# Nanobody recognition of a Fido domain-containing protein

The target is a Fido domain-containing protein from the PVC group: MEQPAFLTWELMVVLHRISLEEWGGIDGVRDRAGLESALGSAENVFFYGGGDLHEIAAAYAFHLAESQGFLDGNKRTAIACATTFLEFNGCIDHAEDLVLYDAMIAIARQEMDKAGLAAVLRAQFPRR

The starting nanobody, numbered sequentially along its chain, is: EVQLVESGGGLVQAGGSLRLSCVASGITSEIYFMAWYRQPPGNERDWVATIHRNRLYYADSVKGRFTVSRDNAKNTLYLQMNSLEPEDTATYYCWDGIRNIWGQGTLVTVSS

Modelled complex:
């Protein structure tokens, strides 16, 4: 697999601002190192794990939400990052409104793991 | 290969207006995710505005004064800046969020 176009810090921050504009919340970074670590963890799925696009996207969503690195909007930003990564890398957006948010709630309740989230993302963002 | 070239900067009096252009060469698809940033002298680069899909987003400091638009036929992103204040003085940069590519910048100076 060719190297995917990975998310940058700047793109993540813009997606966070978009999330706050749509859903509300307080702007701000609580833990910059945690956010940087989350971005790197997702890249490592490709470089060290041999993961596909959906496994990388699931790692973005999982680690960004778990970092709690923003003051507000961590789950929605995590979703936006994962879905934007998939779109940038050639996947088609067939997502239903609440499916991804419900998956993030299941992650937070430890009822779903990263592999489960990757499966949800495969169903919602098939490759073109 | 994609290149971004900003233009339209210059000196303007407070209360005045300017329109910045960012021409994206080498893009074969529509403008999808782009932003304007600015770097005031001696400061870090600050986000100004974003177009994402068909939605527009603005920093609080520019809401109501600045407007982003695009012309897909010309592969050009615009920033219309009205009611300019000395605090708007900065080098303005165009950014392609998909490819993480920056333009060279265009200087806007707002005098009182």
């Amino acid at each position: 697999m060719e190297q995917p176009a990975f998310l940058t810090w700047e793109l993540m921050v813009v997606l966070h601002r978009i999330s706050l504009e749509e859903w509300g919340g307080i702007d701000g970074v609580r833990d910059r190192a945690g956010l940087e670590s989350a971005l790197g963890s997702a890249e490592n799925v490709f470089f060290y794990g041999g993961g596909d696009l959906h496994e990388i996207a699931a790692a973005y969503a999982f680690h960004l939400a778990e970092s709690q690195g923003f003051l507000d909007g961590n789950k929605r930003t995590a979703i936006a990052c994962a879905t934007t990564f998939l779109e940038f890398n050639g996947c088609i957006d067939h997502a239903e409104d609440l499916v991804l948010y419900d998956a993030m709630i299941a992650i937070a309740r430890q009822e779903m793991d990263k592999a489960g989230l990757a499966a949800v993302l495969r169903a919602q963002f098939p490759r073109r | 290969e994609v290149q971004l070239v900003e233009s339209g900067g210059g000196l303007v009096q407070a209360g005045g207006s300017l329109r910045l252009s960012c021409v994206a060469s080498g893009i074969t698809s529509e403008i999808y995710f782009m932003a304007w940033y600015r770097q005031p002298p001696g400061n870090e680069r600050d986000w100004v505005a974003t177009i994402h899909r068909n939605r527009l987003y603005y920093a609080d400091s520019v809401k109501g004064r600045f407007t982003v638009s695009r012309d897909n036929a010309k592969n050009t992103l615009y920033l219309q800046m009205n009611s300019l204040e000395p605090e708007d003085t900065a080098t303005y940069y165009c950014w392609d969020g998909i490819r993480n590519i920056w333009g060279q910048g265009t200087l806007v100076t707002v005098s009182s």

Every structure and binding effect described here is predicted by computation rather than measured.

## CDR2 along the target helix

The first variant changes Y to F at position 57 of the starting design, which serves as the baseline. This CDR2 tyrosine lies against the target's I18, E21 and E22 and hydrogen-bonds to E22. Predicted binding is about the same, and the edit is not kept. Phenylalanine still covers I18 and E22 without the hydrogen bond, suggesting that the hydroxyl adds little.

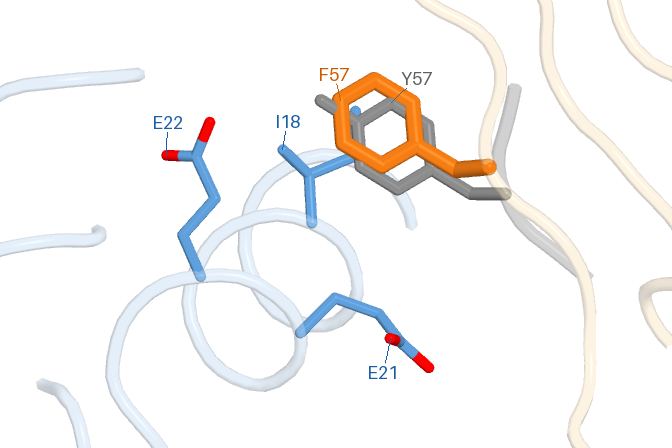
Y to F at position 57 beside target I18, E21 and E22, with the old side chain gray, the new one orange and target residues blue. Dashes in these pictures mark polar contacts in a single prediction; a bond that most other predictions lack is treated as absent in the text.

Also in CDR2, T to F at position 50 replaces a threonine that touches the target's V14. The modelled interaction holds steady, so threonine stays. The ring reaches target I18 as well as V14, but the extra nonpolar contact brings no evident benefit.

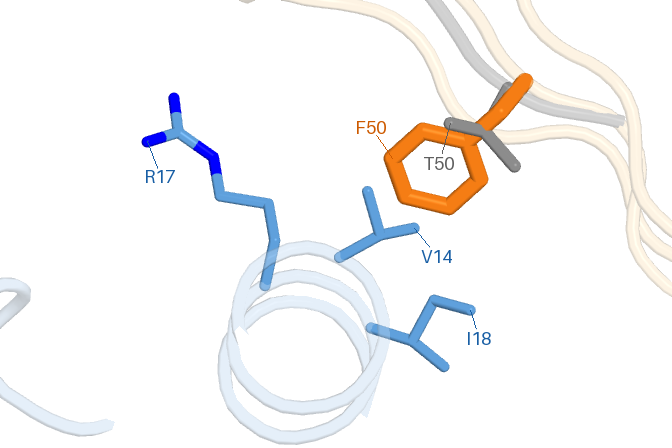
T to F at position 50, near target V14, R17 and I18.

## CDR1 and the nonpolar patch

The binder's F33 rests on a largely nonpolar patch formed by the target's L11, V14, L15, T84 and F88. Changing F to R at position 33 gives a predicted loss, and the edit is dropped. The variant cannot be placed reliably on the target. A likely reason is the cost of burying a charge among hydrocarbon side chains.

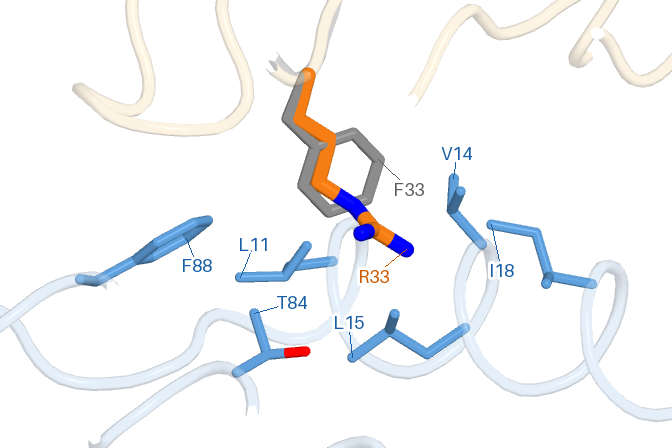
F to R at position 33, overlaid on the earlier design's pose among target L11, V14, L15, I18, T84 and F88.

F to Y at position 33 adds a hydroxyl to the same ring, here together with N to Q at position 100, where the CDR3 asparagine touches the target's T8. This variant is a poorer predicted binder and is set aside. Its placement is uncertain, and either edit could be responsible.

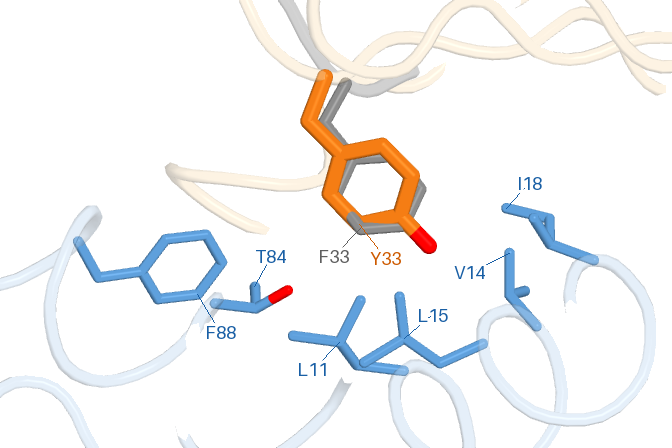
F to Y at position 33, with target L11, V14, L15, I18, T84 and F88.

Another variant pairs F to Y at position 33, on the nonpolar patch, with Y to F at position 57, beside the target's I18, E21 and E22. The modelled interaction gets weaker, and neither edit is kept. Again no dependable binding arrangement emerges. Since the edit at 57 is neutral alone, suspicion falls on the binder's Y33, whose hydroxyl may crowd the patch or lack a hydrogen-bond partner.

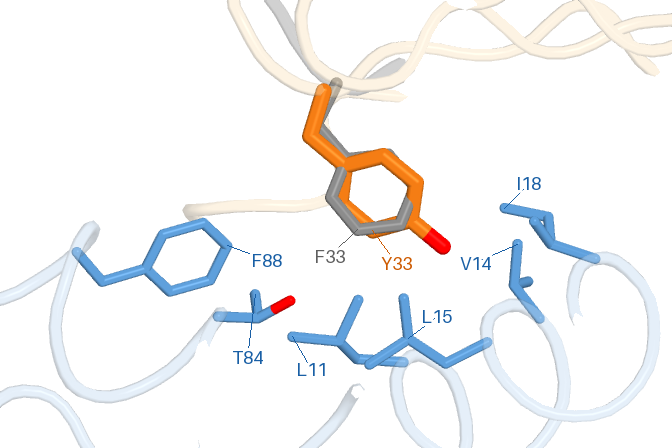
F to Y at position 33 in this pairing, facing target L11, V14, L15, I18, T84 and F88.

## The CDR2 and CDR3 loops

L to T at position 56 alters a CDR2 residue with no persistent target contact. The result is a large predicted gain, and the variant becomes the baseline. Threonine makes no lasting contact either, but the binder's F33 now reaches target I18, and its H52 hydrogen-bonds to target E87. The smaller, more polar residue may change how the loop settles, though its own contacts do not explain the gain.

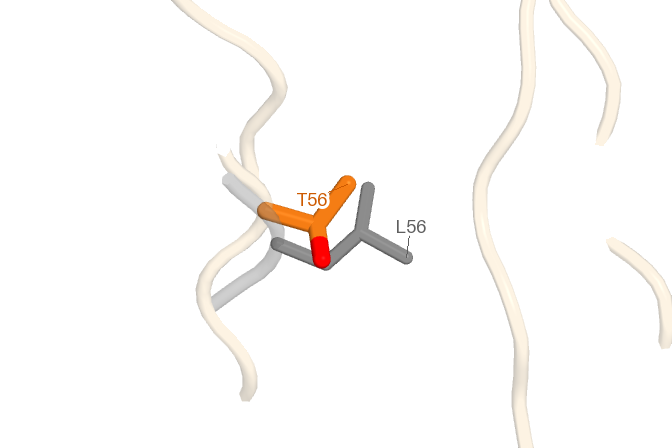
L to T at position 56, with no target residue close enough to be drawn.

In CDR3, I to R at position 98 accompanies N to D at position 100. The old residues touch the target's F88 and T8, respectively. Together the edits are expected to help, and both join the baseline. The binder's R98 lies against F88 and hydrogen-bonds to its backbone, while D100 stays against T8. Elsewhere on the binder, Y32 picks up contact with target F88 and H52 loses its bond to E87. Arginine's long stem and polar tip plausibly suit this site, but the credit belongs to the pair.

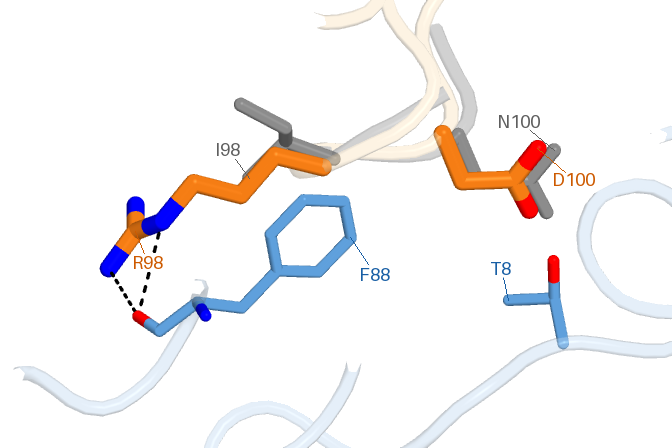
I to R at position 98 and N to D at position 100, with target F88 and T8.

## Around the target's E87 and F88

The next variant combines Y to F at position 32, F to L at position 33, Y to E at position 58 and R to D at position 98. In the baseline, Y32 and R98 meet the target's F88, F33 spans the nonpolar patch, and the backbone of Y58 hydrogen-bonds to target E21. The combination is a poorer predicted binder and is discarded. The binder's F32 touches E87 and F88, but its L33 retains only L11 and V14. Both backbone hydrogen bonds disappear, although binder D98 still touches F88. Thinner coverage of the patch and added acids near an acidic surface may both contribute.

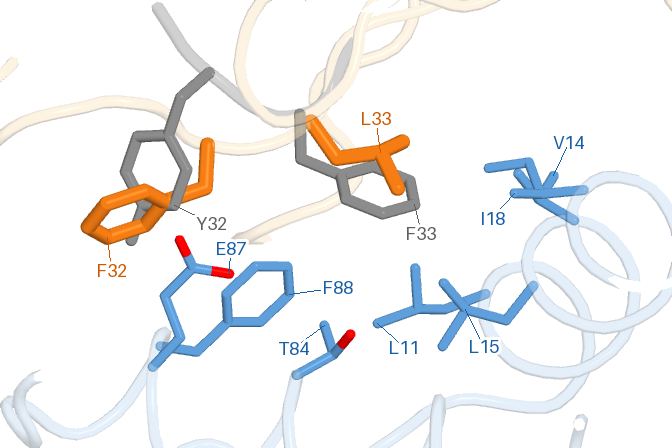
F to L at position 33 and Y to F at position 32, with target L11, V14, L15, I18, T84, E87 and F88.

S to G at position 29, a CDR1 site with no regular target contact, comes with H to R at position 52, which only grazes the target's T84 and E87. There is no appreciable predicted change, and the baseline stands. Glycine remains out of contact. Arginine forms a salt bridge with target E87, hydrogen-bonds to T84 and lies against L15 and I18. The cost of stripping water from these polar groups may offset the new bonds.

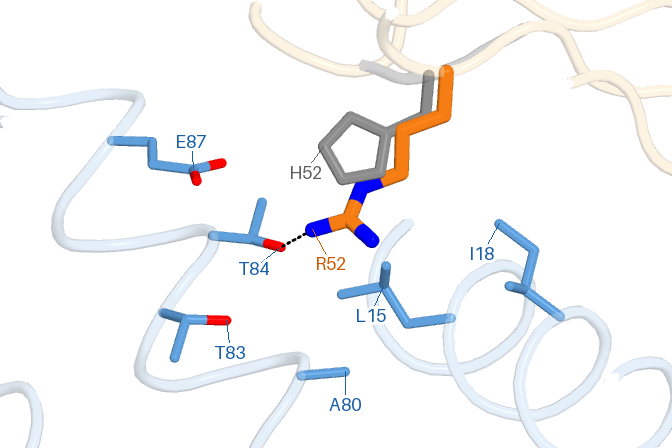
H to R at position 52, near target L15, I18, T84 and E87.

A further variant changes Y to D at position 32, R to A at position 53, Y to M at position 58 and D to E at position 100. The binder's Y32 touches target F88, its R53 forms salt bridges with E87 and D93, its Y58 backbone bonds to E21, and its D100 touches T8. These edits are expected to hurt and are not carried forward. Positions 32, 53 and 58 all lose steady contact, which probably outweighs a new hydrogen bond from binder E100 to target T8.

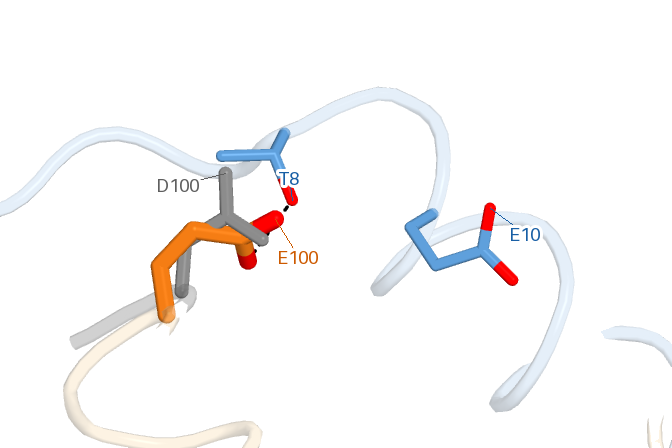
D to E at position 100, beside target T8 and E10.

## The aromatic residues and their neighbours

F to I at position 33, Y to T at position 57, W to I at position 95 and R to Y at position 98 are made together. The old residues cover, respectively, the target's nonpolar patch, its I18, E21 and E22, its E10, L11 and V14, and its F88. A large predicted loss follows, leaving the baseline in place. The model finds no convincing placement. Shrinking several aromatic side chains at once probably removes too much fitted surface, though no single edit can be blamed.

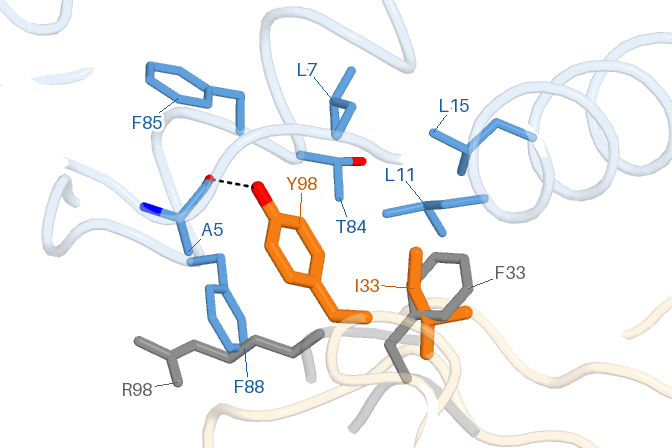
R to Y at position 98 and F to I at position 33, with target residues including L11, L15, T84 and F88.

Another set comprises T to I at position 50, Y to I at position 58, W to L at position 95 and R to V at position 98. The binder's T50 touches target V14, its Y58 bonds to E21, its W95 covers E10, L11 and V14, and its R98 meets F88. The modelled interaction gets much weaker, and the set is dropped. The binding geometry is unresolved. All the replacements are hydrophobic, so that property alone seems insufficient; losing the broad ring of W95 is one possible cause.

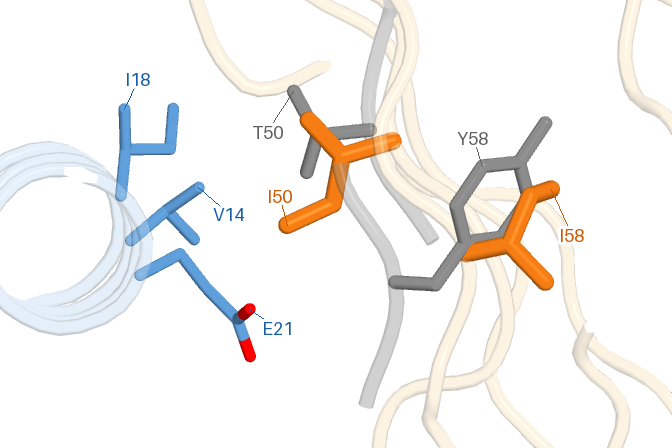
T to I at position 50 and Y to I at position 58, near target V14, I18 and E21.

## The margins of the binding site

S to G at position 29 and N to D at position 54, both at sites without stable target contact, are combined with R to H at position 53 and G to A at position 97. The binder's R53 forms salt bridges with target E87 and D93, while its G97 brushes L11 and F88. This variant is a better predicted binder and becomes the baseline. Histidine rests against E87 and hydrogen-bonds to it, replacing the salt bridges. Binder positions 29 and 54 stay out of contact, A97 remains marginal, and T50 leaves target V14. These contacts offer no clear explanation, and the gain belongs to the whole set.

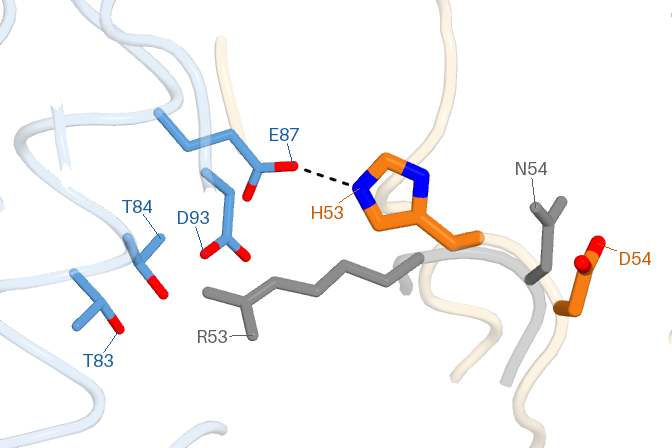
R to H at position 53 and N to D at position 54, with target T83, T84, E87 and D93.

Y to L at position 32 replaces a ring that now lies against the target's E87 and F88. Predicted binding is essentially unchanged, and tyrosine is retained. Leucine touches the same residues, suggesting that nonpolar bulk suffices here. The binder's T50 and A97 gain some packing, while its F33 and W95 lose some.

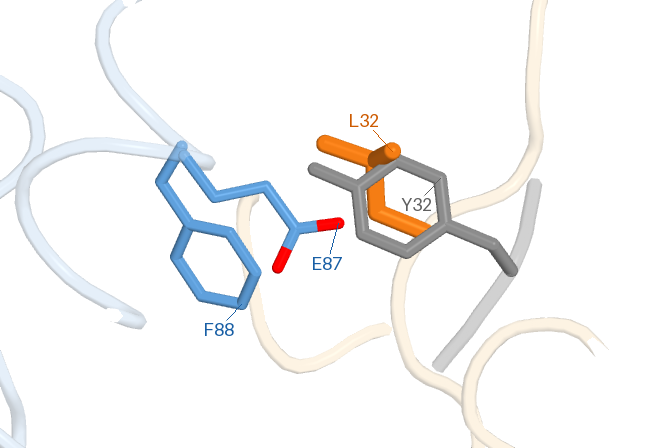
Y to L at position 32, against target E87 and F88.

## The helix face and the surrounding loops

R to K at position 55 is paired with W to L at position 95. The arginine forms a salt bridge with the target's E22, and the tryptophan covers its E10, L11 and V14. The variant is a far poorer predicted binder and is not kept. Lysine scarcely reaches E22, and leucine has no sustained contact. The binder's F33 also loses target V14 and its framework Y37 loses E10, although W47 gains V14. The lost salt bridge may matter, but every variant replacing W95 shows a large predicted loss, which implicates the ring without isolating it.

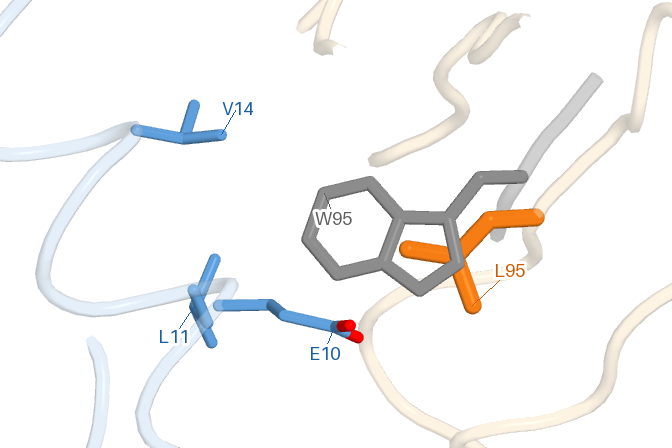
W to L at position 95, facing target E10, L11 and V14.

Y to H at position 57 puts a smaller ring where tyrosine lies on the target's I18, E21 and E22 and bonds to E22. The edit is expected neither to help nor to hurt, and the baseline remains. Histidine keeps that packing and hydrogen-bonds to E21 instead. Among other shifts, the binder's R55 loses its salt bridge to E22, while its D46 gains one to target R17. As with phenylalanine, a ring appears to be enough.

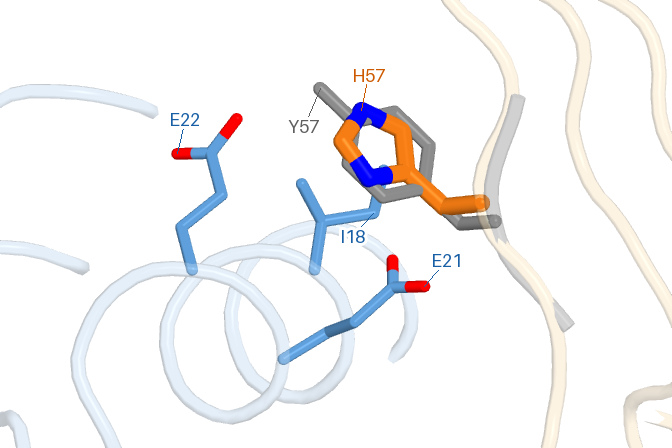
Y to H at position 57, with target I18, E21 and E22.

Y to I at position 32, H to R at position 52, A to G at position 97 and R to Q at position 98 form the next variant. The binder's Y32 touches target E87 and F88, its H52 now bonds to E87, its A97 skims L11 and F88, and its R98 touches F88 and bonds to that residue's backbone. The modelled interaction is about as strong as before, and the edits are not adopted. Isoleucine and glutamine preserve the contacts at 32 and 98, and glycine stays marginal. Arginine again engages target T84 and E87, while the binder's F33, H53 and W95 each lose some packing. Position 98 may need a long hydrogen-bond donor more than a charge.

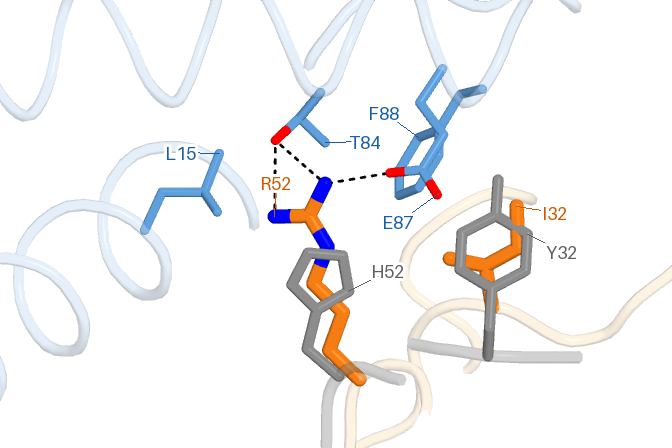
Y to I at position 32 and H to R at position 52, near target L15, T84, E87 and F88.

## The assembled interface

The best design carries G29, H53, D54, T56, A97, R98 and D100. It is a far better predicted binder than the starting nanobody, and its interface is modelled with confidence.

Its sequence is: EVQLVESGGGLVQAGGSLRLSCVASGITGEIYFMAWYRQPPGNERDWVATIHHDRTYYADSVKGRFTVSRDNAKNTLYLQMNSLEPEDTATYYCWDARRDIWGQGTLVTVSS

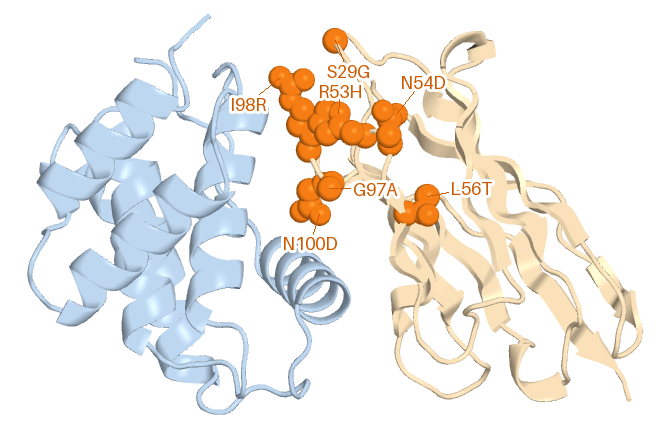
The whole final complex, with the target pale blue, the binder pale orange and side chains that differ from the start as orange spheres.

The predictions favor a central pair of large aromatic binder residues: F33 on the target's L11, V14, L15, T84 and F88, and W95 on its E10, L11 and V14. They disfavor a charge or hydroxyl at 33 and smaller aliphatic residues at either position, although only arginine at 33 is tested alone.

Around this centre, the favored binder has a ring at 57, nonpolar bulk at 32 and a long polar side chain at 98 that reaches the backbone of target F88. Its H52 and H53 hydrogen-bond to target E87, and its D100 touches T8. The binder's R55 and K63 complement target E22 and E21, while its Y37 and W47 meet E10 and R17. Acids at binder positions 32, 58 and 98 appear only in combinations with predicted losses and are best treated with caution.

Extra contacts from a ring at 50 or arginine at 52 bring no predicted gain in these variants. The predictions do strongly favor threonine over leucine at 56, a position with no steady target contact, so residues beside the interface deserve attention along with those in it.